A phenylalanine on a helix, flanked by leucine and lysine, is the most distinctive residue of this site. The target is a ribbon-helix-helix protein of the CopG family from an Acidobacteriota bacterium, possibly a single domain of it, and the binder is an antibody Fv.

Target: MPGDQLRNRTVGSKMTESEYEQLVAVAERDGLTLGEWCREVLLAQASTTEGTKPIATEQTLLAEVMALRTILLNALFKLAQGAVLTTEELDRLIEQADGERFERAQERVAEVPTGGRS

Starting binder: VH: EVQLVESGGGLVQPGGSLRLSCAASEFFGKFAMDSWVRQAPGKGLEWVSVIYGEGFKYYADSVKGRFTISRDSSKNTLYLQMNSLRAEDTAVYYCARSEEVNVLDYWGQGTLVTVSS VL: DIQMTQPPSPLFASVGDRVTITCRASQSISDYLAWYQQKPGKAPKLLIYKGDISGSGVPSRFSGSGSETEFTLTISSLQPDDFATYYCQQSLSTPLTFGQGTKVEIK

Computed backbone of the complex, before any changes:
């Protein structure tokens, strides 16, 4: 409409038949044309690129998940071996997991493949 | 049977650093439990540090803050980074692996660390 | 920390003797105790764990007994190869702690 910027530029990428069919199916599931679905996904992704630093909530959530994972797996190791898990050992495990949680979260993010077709 | 071979020992001055390595013949699983134990000349055994599970690390009070245990699963190697070395750190350092929790089932041959002016 | 105490060294014995080595914990450790043998210039070798379970390849003349705070390693018939230093170690919790060692020497 007048007053808004017209959508007069096209962004395109070549897809295999299989890739195209997959995207059409997803767009239809969401009640969108393929073009509208692509536009919404691309603009959503572009918005996250402006905030290249993870927001504090996402960083904290991943860190808490890593702390929980460290505590759970190391406690299960002791118990599966039939060992006594003393309160002192549990306290040390929690303290270490808490102290390392952000570093472990960063390591997980770094393990994400950069994959995609060139 | 696990075979363990330590290396990296030597003569170092007080305040210096050394990194000990322990090569293992078998793959380090995620839940492997590995320790460093030391023995000063003519003295008994003293546990130094342990690493197990998802990287849980614990240290004897005498080395906490100065020593760091780590392992590299891709190289089947356990490490002990020793910083701010003191004369009382002079010892043969053994790496050990546990099959039973807190039991030292397999031992390496030891590597000598001498801290002297 | 759990302190482990062994009697003063050395312990003198002859080939063929029954040798007993004691170990006392400063608090109850249930049956979480291991015994190690060490010869001069060599690494320790696990003999007994969990109080009375033999390590792999350990001769049957070595046995362990005791629980809670008092433990004993017994060599039923001392062989020439058994002259060595013997350490107990509590395996209940970190920090892992050892006794001072008991050296078995020829009489």
């Amino acid at each position: 409409m007048p007053g808004d910027q017209l959508r007069n530029r096209t962004v395109g990428s070549k897809m295999t038949e299989s890739e195209y069919e997959q995207l059409v199916a997803v767009a239809e599931r969401d009640g969108l044309t393929l073009g509208e679905w692509c536009r919404e996904v691309l603009l959503a992704q572009a918005s996250t690129t402006e905030g290249t630093k993870p927001i504090a909530t996402e960083q904290t959530l991943l860190a808490e998940v890593m702390a929980l994972r460290t505590i759970l797996l190391n406690a299960l190791f002791k118990l599966a071996q039939g060992a006594v898990l003393t309160t002192e050992e549990l306290d040390r495990l929690i303290e270490q997991a808490d102290g390392e949680r952000f570093e472990r979260a960063q390591e997980r993010v770094a393990e994400v493949p950069t994959g995609g077709r060139s | 049977e696990v075979q363990l071979v330590e290396s990296g020992g030597g003569l170092v001055q007080p305040g210096g650093s050394l990194r000990l390595s322990c090569a293992a013949s078998e793959f380090f699983g995620k839940f492997a439990m590995d320790s460093w134990v030391r023995q000063a000349p003519g003295k008994g055994l003293e546990w130094v540090s342990v690493i197990y599970g998802e990287g849980f690390k614990y240290y004897a009070d005498s080395v906490k803050g100065r020593f760091t245990i780590s392992r590299d699963s891709s190289k089947n190697t356990l490490y002990l980074q020793m910083n701010s070395l003191r004369a009382e750190d002079t010892a043969v350092y053994y790496c050990a692996r546990s099959e039973e929790v807190n039991v030292l089932d397999y031992w390496g041959q030891g590597t000598l660390v001498t801290v002297s002016s | 920390d759990i302190q482990m105490t062994q009697p003063p060294s050395p312990l003198f014995a002859s080939v063929g003797d029954r040798v007993t080595i004691t170990c006392r914990a400063s608090q109850s450790i249930s049956d979480y105790l291991a015994w190690y043998q060490q010869k001069p210039g060599k690494a320790p070798k696990l003999l007994i764990y969990k109080g009375d379970i033999s390590g792999s390849g350990v001769p049957s003349r070595f046995s362990g007994s005791g629980s809670e705070t008092e433990f004993t390693l017994t060599i039923s018939s001392l062989q020439p190869d058994d002259f060595a230093t013997y350490y107990c170690q509590q395996s209940l919790s970190t920090p892992l702690t050892f006794g001072q060692g008991t050296k078995v020497e020829i009489k």

Every structure here, and every effect on binding, is computed rather than measured. Residues are numbered sequentially along each chain, with the binder's marked heavy or light. Each step makes swaps in the incumbent, the best design so far.

## Step 1: heavy 31 and 55

Q: The starting binder has no reliable pose to read contacts from. Which way do heavy F to H at position 31 and G to E at position 55 shift affinity?

A: Downward, by prediction. The pose remains uncertain, so contacts offer no explanation.

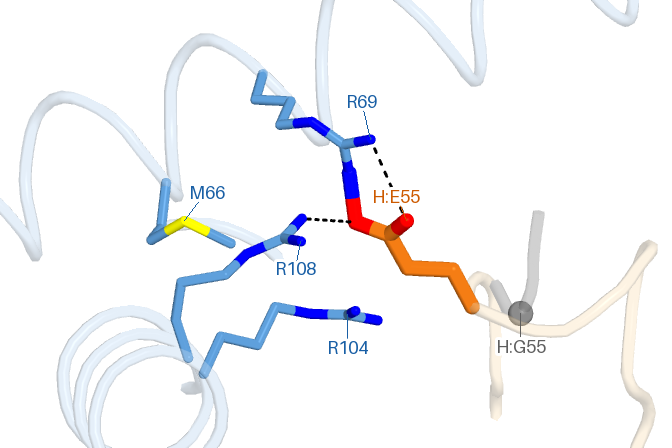
Heavy G to E at position 55 with target R69 and R104, the old binder overlaid on the new pose (old side chains gray, new orange, target blue). The close-ups each come from a single predicted structure, whose polar contacts are dashed; the discussion ignores those that don't recur across predictions.

## Step 2: heavy 31 and 58

Q: Still without known contacts, do heavy F to Y at position 31 and Y to E at position 58 match the incumbent?

A: They are predicted to surpass it, and both are kept. A pose emerges: heavy Y31 rests against target F77, and heavy E58 forms a salt bridge with target R92. Either ring packing or charge pairing could anchor it.

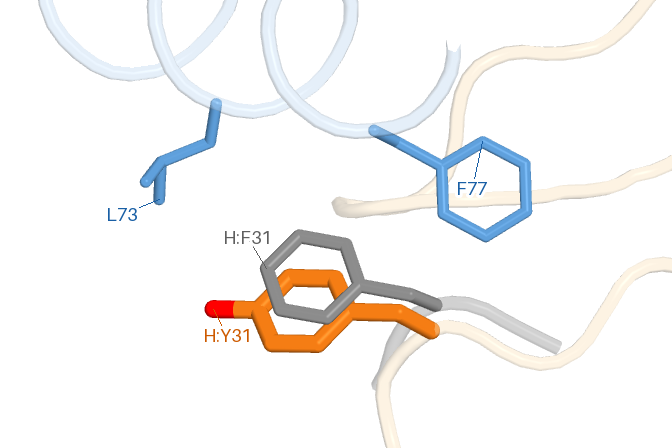
Heavy F to Y at position 31, with target L73 and F77.

## Step 3: heavy 58

Q: Heavy E58 pairs with target R92. What is E to W at position 58 likely to do to binding?

A: Likely diminish it. The pose becomes unreliable, probably because a bulky neutral ring cannot replace the charge pair.

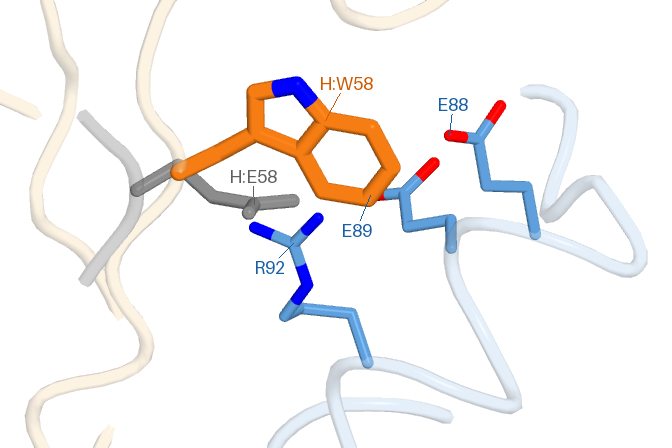
Heavy E to W at position 58, with target E89 and R92.

## Step 4: light 93

Q: Light S93 lies against target E89. What is the verdict on S to R at position 93?

A: Unfavourable; predicted binding falls, and no dependable pose remains. Arginine complements glutamate in charge but may be too large here.

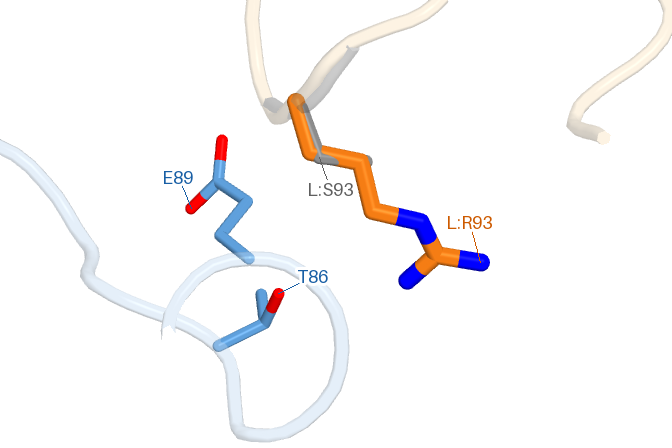
Light S to R at position 93, with target T86 and E89.

## Step 5: heavy 57

Q: The backbone of heavy K57 hydrogen-bonds to target Q96. Could K to Q at position 57 tighten the hold?

A: No, the modelled hold loosens. The backbone bond survives, so the cost may be losing a positive charge near target E100.

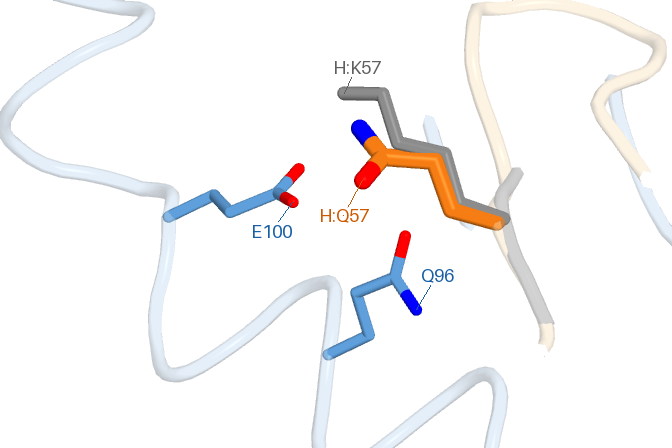
Heavy K to Q at position 57, with target Q96 and E100.

## Step 6: heavy 56 and light 32

Q: Heavy F56 touches target N74, R92, L93 and Q96; light Y32 touches target V84. Where do heavy F to Y at position 56 and light Y to V at position 32 send affinity?

A: Likely downward. Heavy Y56 adds a hydrogen bond to target E89's backbone, and heavy K57 pairs with target E100. But light V32 makes no lasting contact, and heavy V101 leaves target Q81 and A83. Lost packing may outweigh the gains.

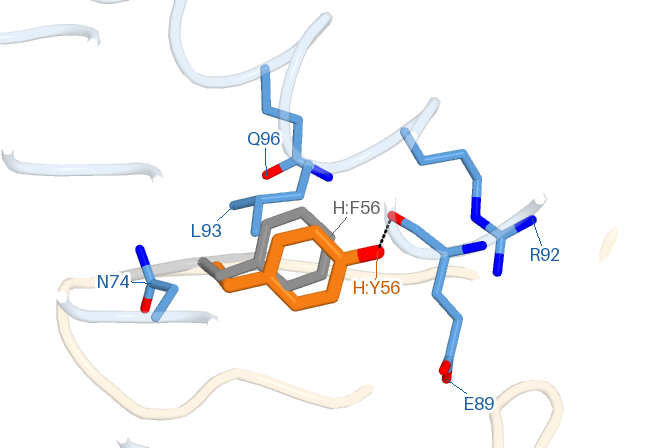
Heavy F to Y at position 56, with target N74, E89, R92, L93 and Q96.

## Step 7: heavy 56

Q: With heavy F56 against those same four residues, is F to W at position 56 at least as good as the incumbent?

A: Yes, it is predicted to be better and becomes the incumbent. Tryptophan exchanges target R92 and Q96 for L85 and E89, keeps L93 and N74, and bonds to N74 through its backbone. The larger ring probably covers the leucines better, though heavy Y52 loses its packing.

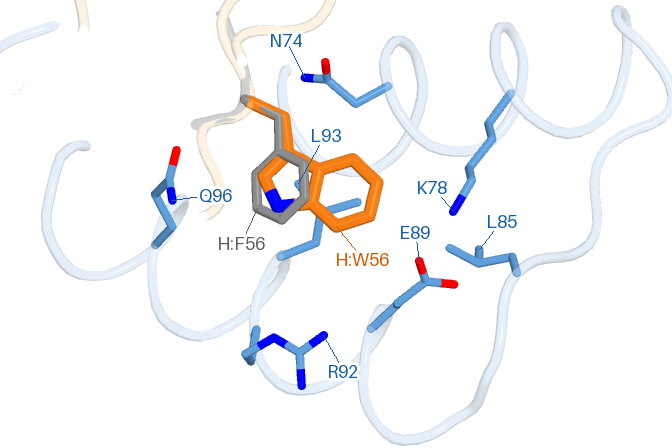
Heavy F to W at position 56, with target N74, L85, E89 and L93.

## Step 8: heavy 56 and 57, light 93

Q: Heavy W56 sits among target N74, L85, E89 and L93, heavy K57 bonds to target Q96, and light S93 meets target E89. How might heavy W to F at position 56, heavy K to T at position 57 and light S to N at position 93 affect binding?

A: They likely diminish it greatly. No trustworthy pose survives, and the blame cannot be divided among the swaps.

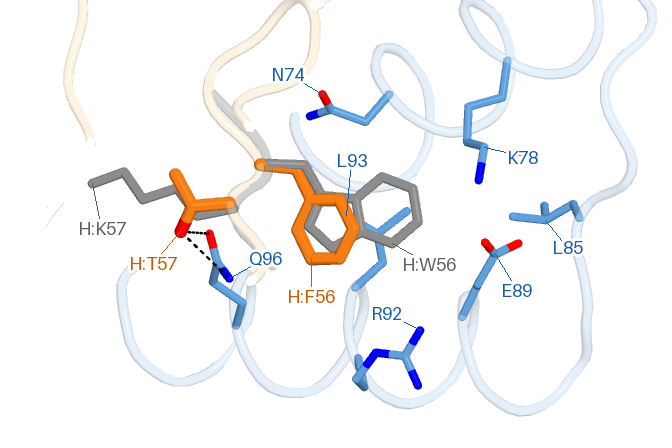
Heavy W to F at position 56 and K to T at position 57, with target L85, L93 and Q96.

## Step 9: light 92

Q: Light L92 rests on target V84. How would you judge L to F at position 92?

A: Neutral; predicted binding is about flat, so the incumbent stays. The ring also reaches target T86, which apparently adds little.

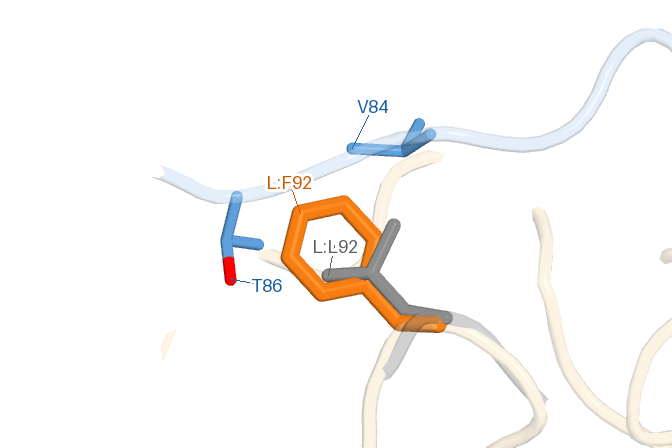
Light L to F at position 92, with target V84 and T86.

## Step 10: heavy 54 and light 92

Q: Heavy E54 touches target L73 and F77, and light L92 target V84. Could heavy E to V at position 54 and light L to Y at position 92 strengthen the grip?

A: Yes, the predicted grip tightens, and both carry forward. Heavy V54 packs against target L73 and takes over the backbone bond to target N74 from heavy W56, which gains target K78. Light Y92 covers target V84 and T86. Removing charge from a hydrophobic patch plausibly helps, but neither swap is isolated.

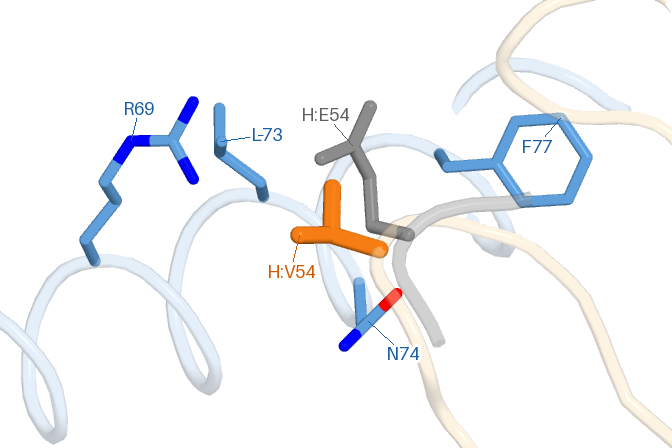
Heavy E to V at position 54, with target L73, N74 and F77.

## Step 11: heavy 31 and 58

Q: Heavy Y31 meets target F77, and heavy E58 pairs with target R92. Which way do Y to L at position 31 and E to D at position 58 move affinity?

A: It is expected to drop. Both interactions persist, so the contacts do not explain why.

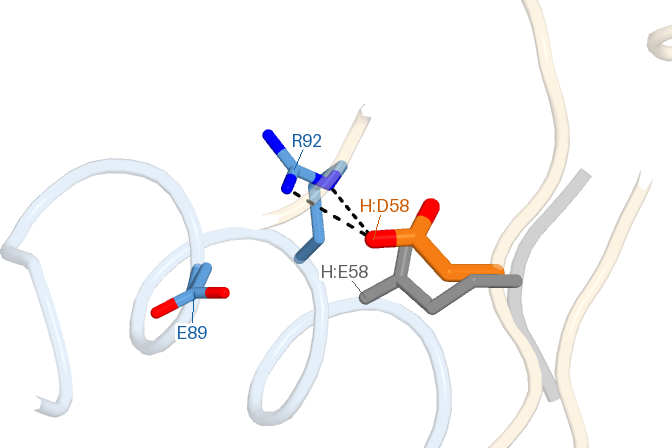
Heavy E to D at position 58, with target E89 and R92.

## Step 12: heavy 31 and 54

Q: Heavy Y31 touches target F77, while heavy V54 contacts target L73 and N74. Do Y to I at position 31 and V to T at position 54 clear the incumbent's bar?

A: No, they fall short in the prediction. Heavy I31 only grazes target F77; heavy T54 hydrogen-bonds to target N74 and touches F77 but leaves L73. Poorer hydrophobic cover may be responsible.

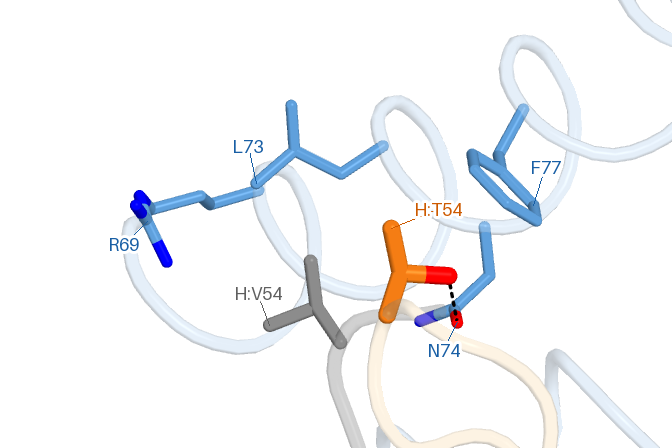
Heavy V to T at position 54, with target L73, N74 and F77.

## Step 13: light 93

Q: Light S93 still borders target E89. What should S to L at position 93 do to binding?

A: Likely diminish it sharply. Leucine still touches target E89, but light T94 loses its hydrogen bond there, light Y32 loses one to target G82, and heavy V101 leaves target K78. As with arginine, bulk may disturb the fit.

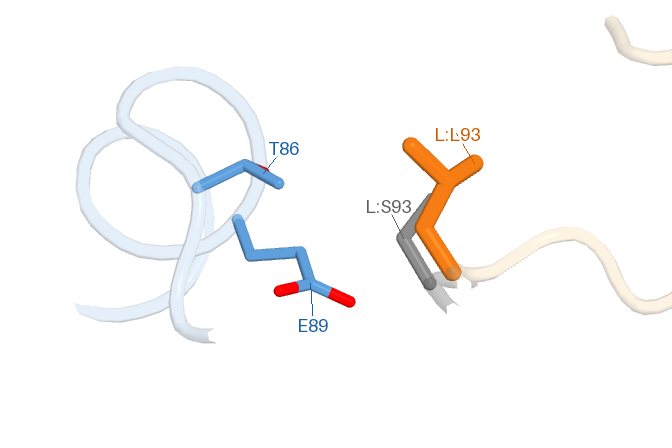
Light S to L at position 93, with target T86 and E89.

## Step 14: heavy 56 and 100

Q: Heavy W56 contacts target N74, K78, L85, E89 and L93; heavy E100 has no stable partner. What verdict do W to F at position 56 and E to K at position 100 earn?

A: Unfavourable; modelled binding declines. Heavy K100 finds no partner either, while heavy F56 gives up target K78, L85 and E89 for R92 and Q96. That fits a preference for tryptophan, though the charge reversal could contribute.

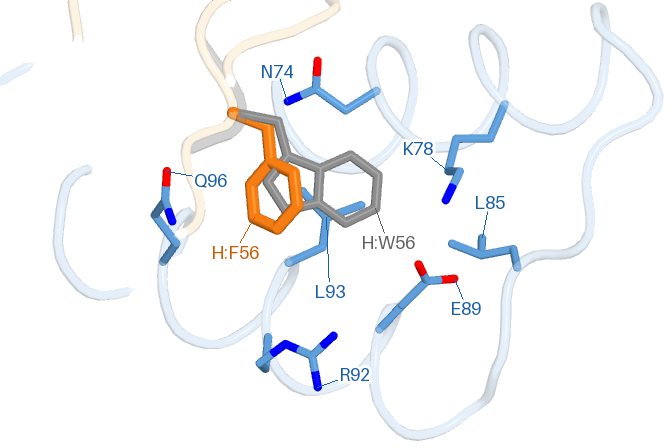
Heavy W to F at position 56, with target N74, K78, L85, E89 and L93.

## Step 15: heavy 33, 57 and 101

Q: Heavy M33 has no steady contact, heavy K57 bonds to target Q96, and heavy V101 touches target K78, Q81 and A83. Could M to F at position 33, K to R at position 57 and V to Y at position 101 tighten the hold?

A: Yes, the computed hold is tighter, and all three stay. Heavy F33 packs against target K78 and Q81. Heavy R57 keeps its bond and pairs with target E100, despite the like charge of target R104 nearby. Heavy Y101 touches target G82 and bonds to Q81 through its backbone, and heavy S98 also bonds to Q81. Enclosing that glutamine may help, but the swaps cannot be credited separately.

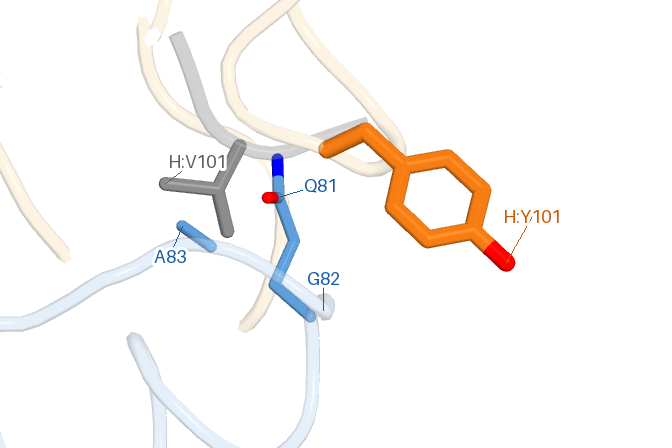
Heavy V to Y at position 101 with target Q81, G82 and A83, the old binder overlaid on the new pose.

## Step 16: heavy 54

Q: Heavy V54 packs against target L73 and F77, its backbone bonding to N74. Which way does V to T at position 54 shift affinity?

A: Downward, by prediction. Threonine keeps the packing and bonds to target N74 through its side chain instead. A hydroxyl, like the earlier glutamate, probably suits this patch less than a methyl does.

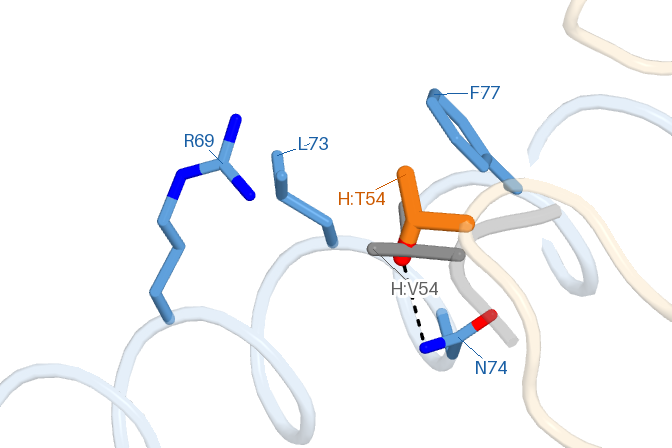
Heavy V to T at position 54, with target L73, N74 and F77.

## What this target wants

The overall best is the step 15 design, with a confidently modelled interface and predicted binding far above the start.

Final binder: VH: EVQLVESGGGLVQPGGSLRLSCAASEFFGKYAFDSWVRQAPGKGLEWVSVIYGVGWREYADSVKGRFTISRDSSKNTLYLQMNSLRAEDTAVYYCARSEEYNVLDYWGQGTLVTVSS VL: DIQMTQPPSPLFASVGDRVTITCRASQSISDYLAWYQQKPGKAPKLLIYKGDISGSGVPSRFSGSGSETEFTLTISSLQPDDFATYYCQQSYSTPLTFGQGTKVEIK

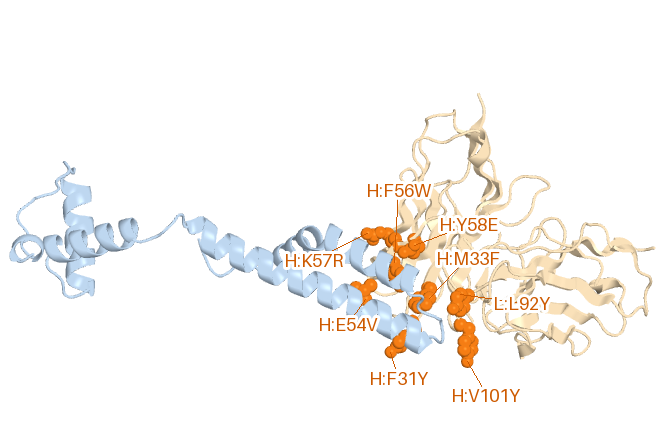
The final complex, target pale blue and binder pale orange, with side chains changed from the start as orange spheres.

The predictions favor hydrophobic cover along the target's helices: tyrosine at heavy 31 on target F77, valine at heavy 54 on L73 and F77, and tryptophan at heavy 56 across K78, L85 and L93. Charges complement this, with glutamate at heavy 58 facing target R92 and a basic residue at heavy 57 near target E100.

Around target Q81, the favored design combines phenylalanine at heavy 33 with hydrogen bonds from heavy S98, Y101 and N102. Light Y32 and Y92 cover the loop around target V84, while a small serine at light 93 borders target E89 and light T94 bonds to E89 and R92.

The predictions argue against bulk at light 93, a polar side chain at heavy 54, and removing the charge at heavy 57 or 58. Aliphatic residues at heavy 31 and valine at light 32 also look unpromising, though they were tried only alongside other swaps.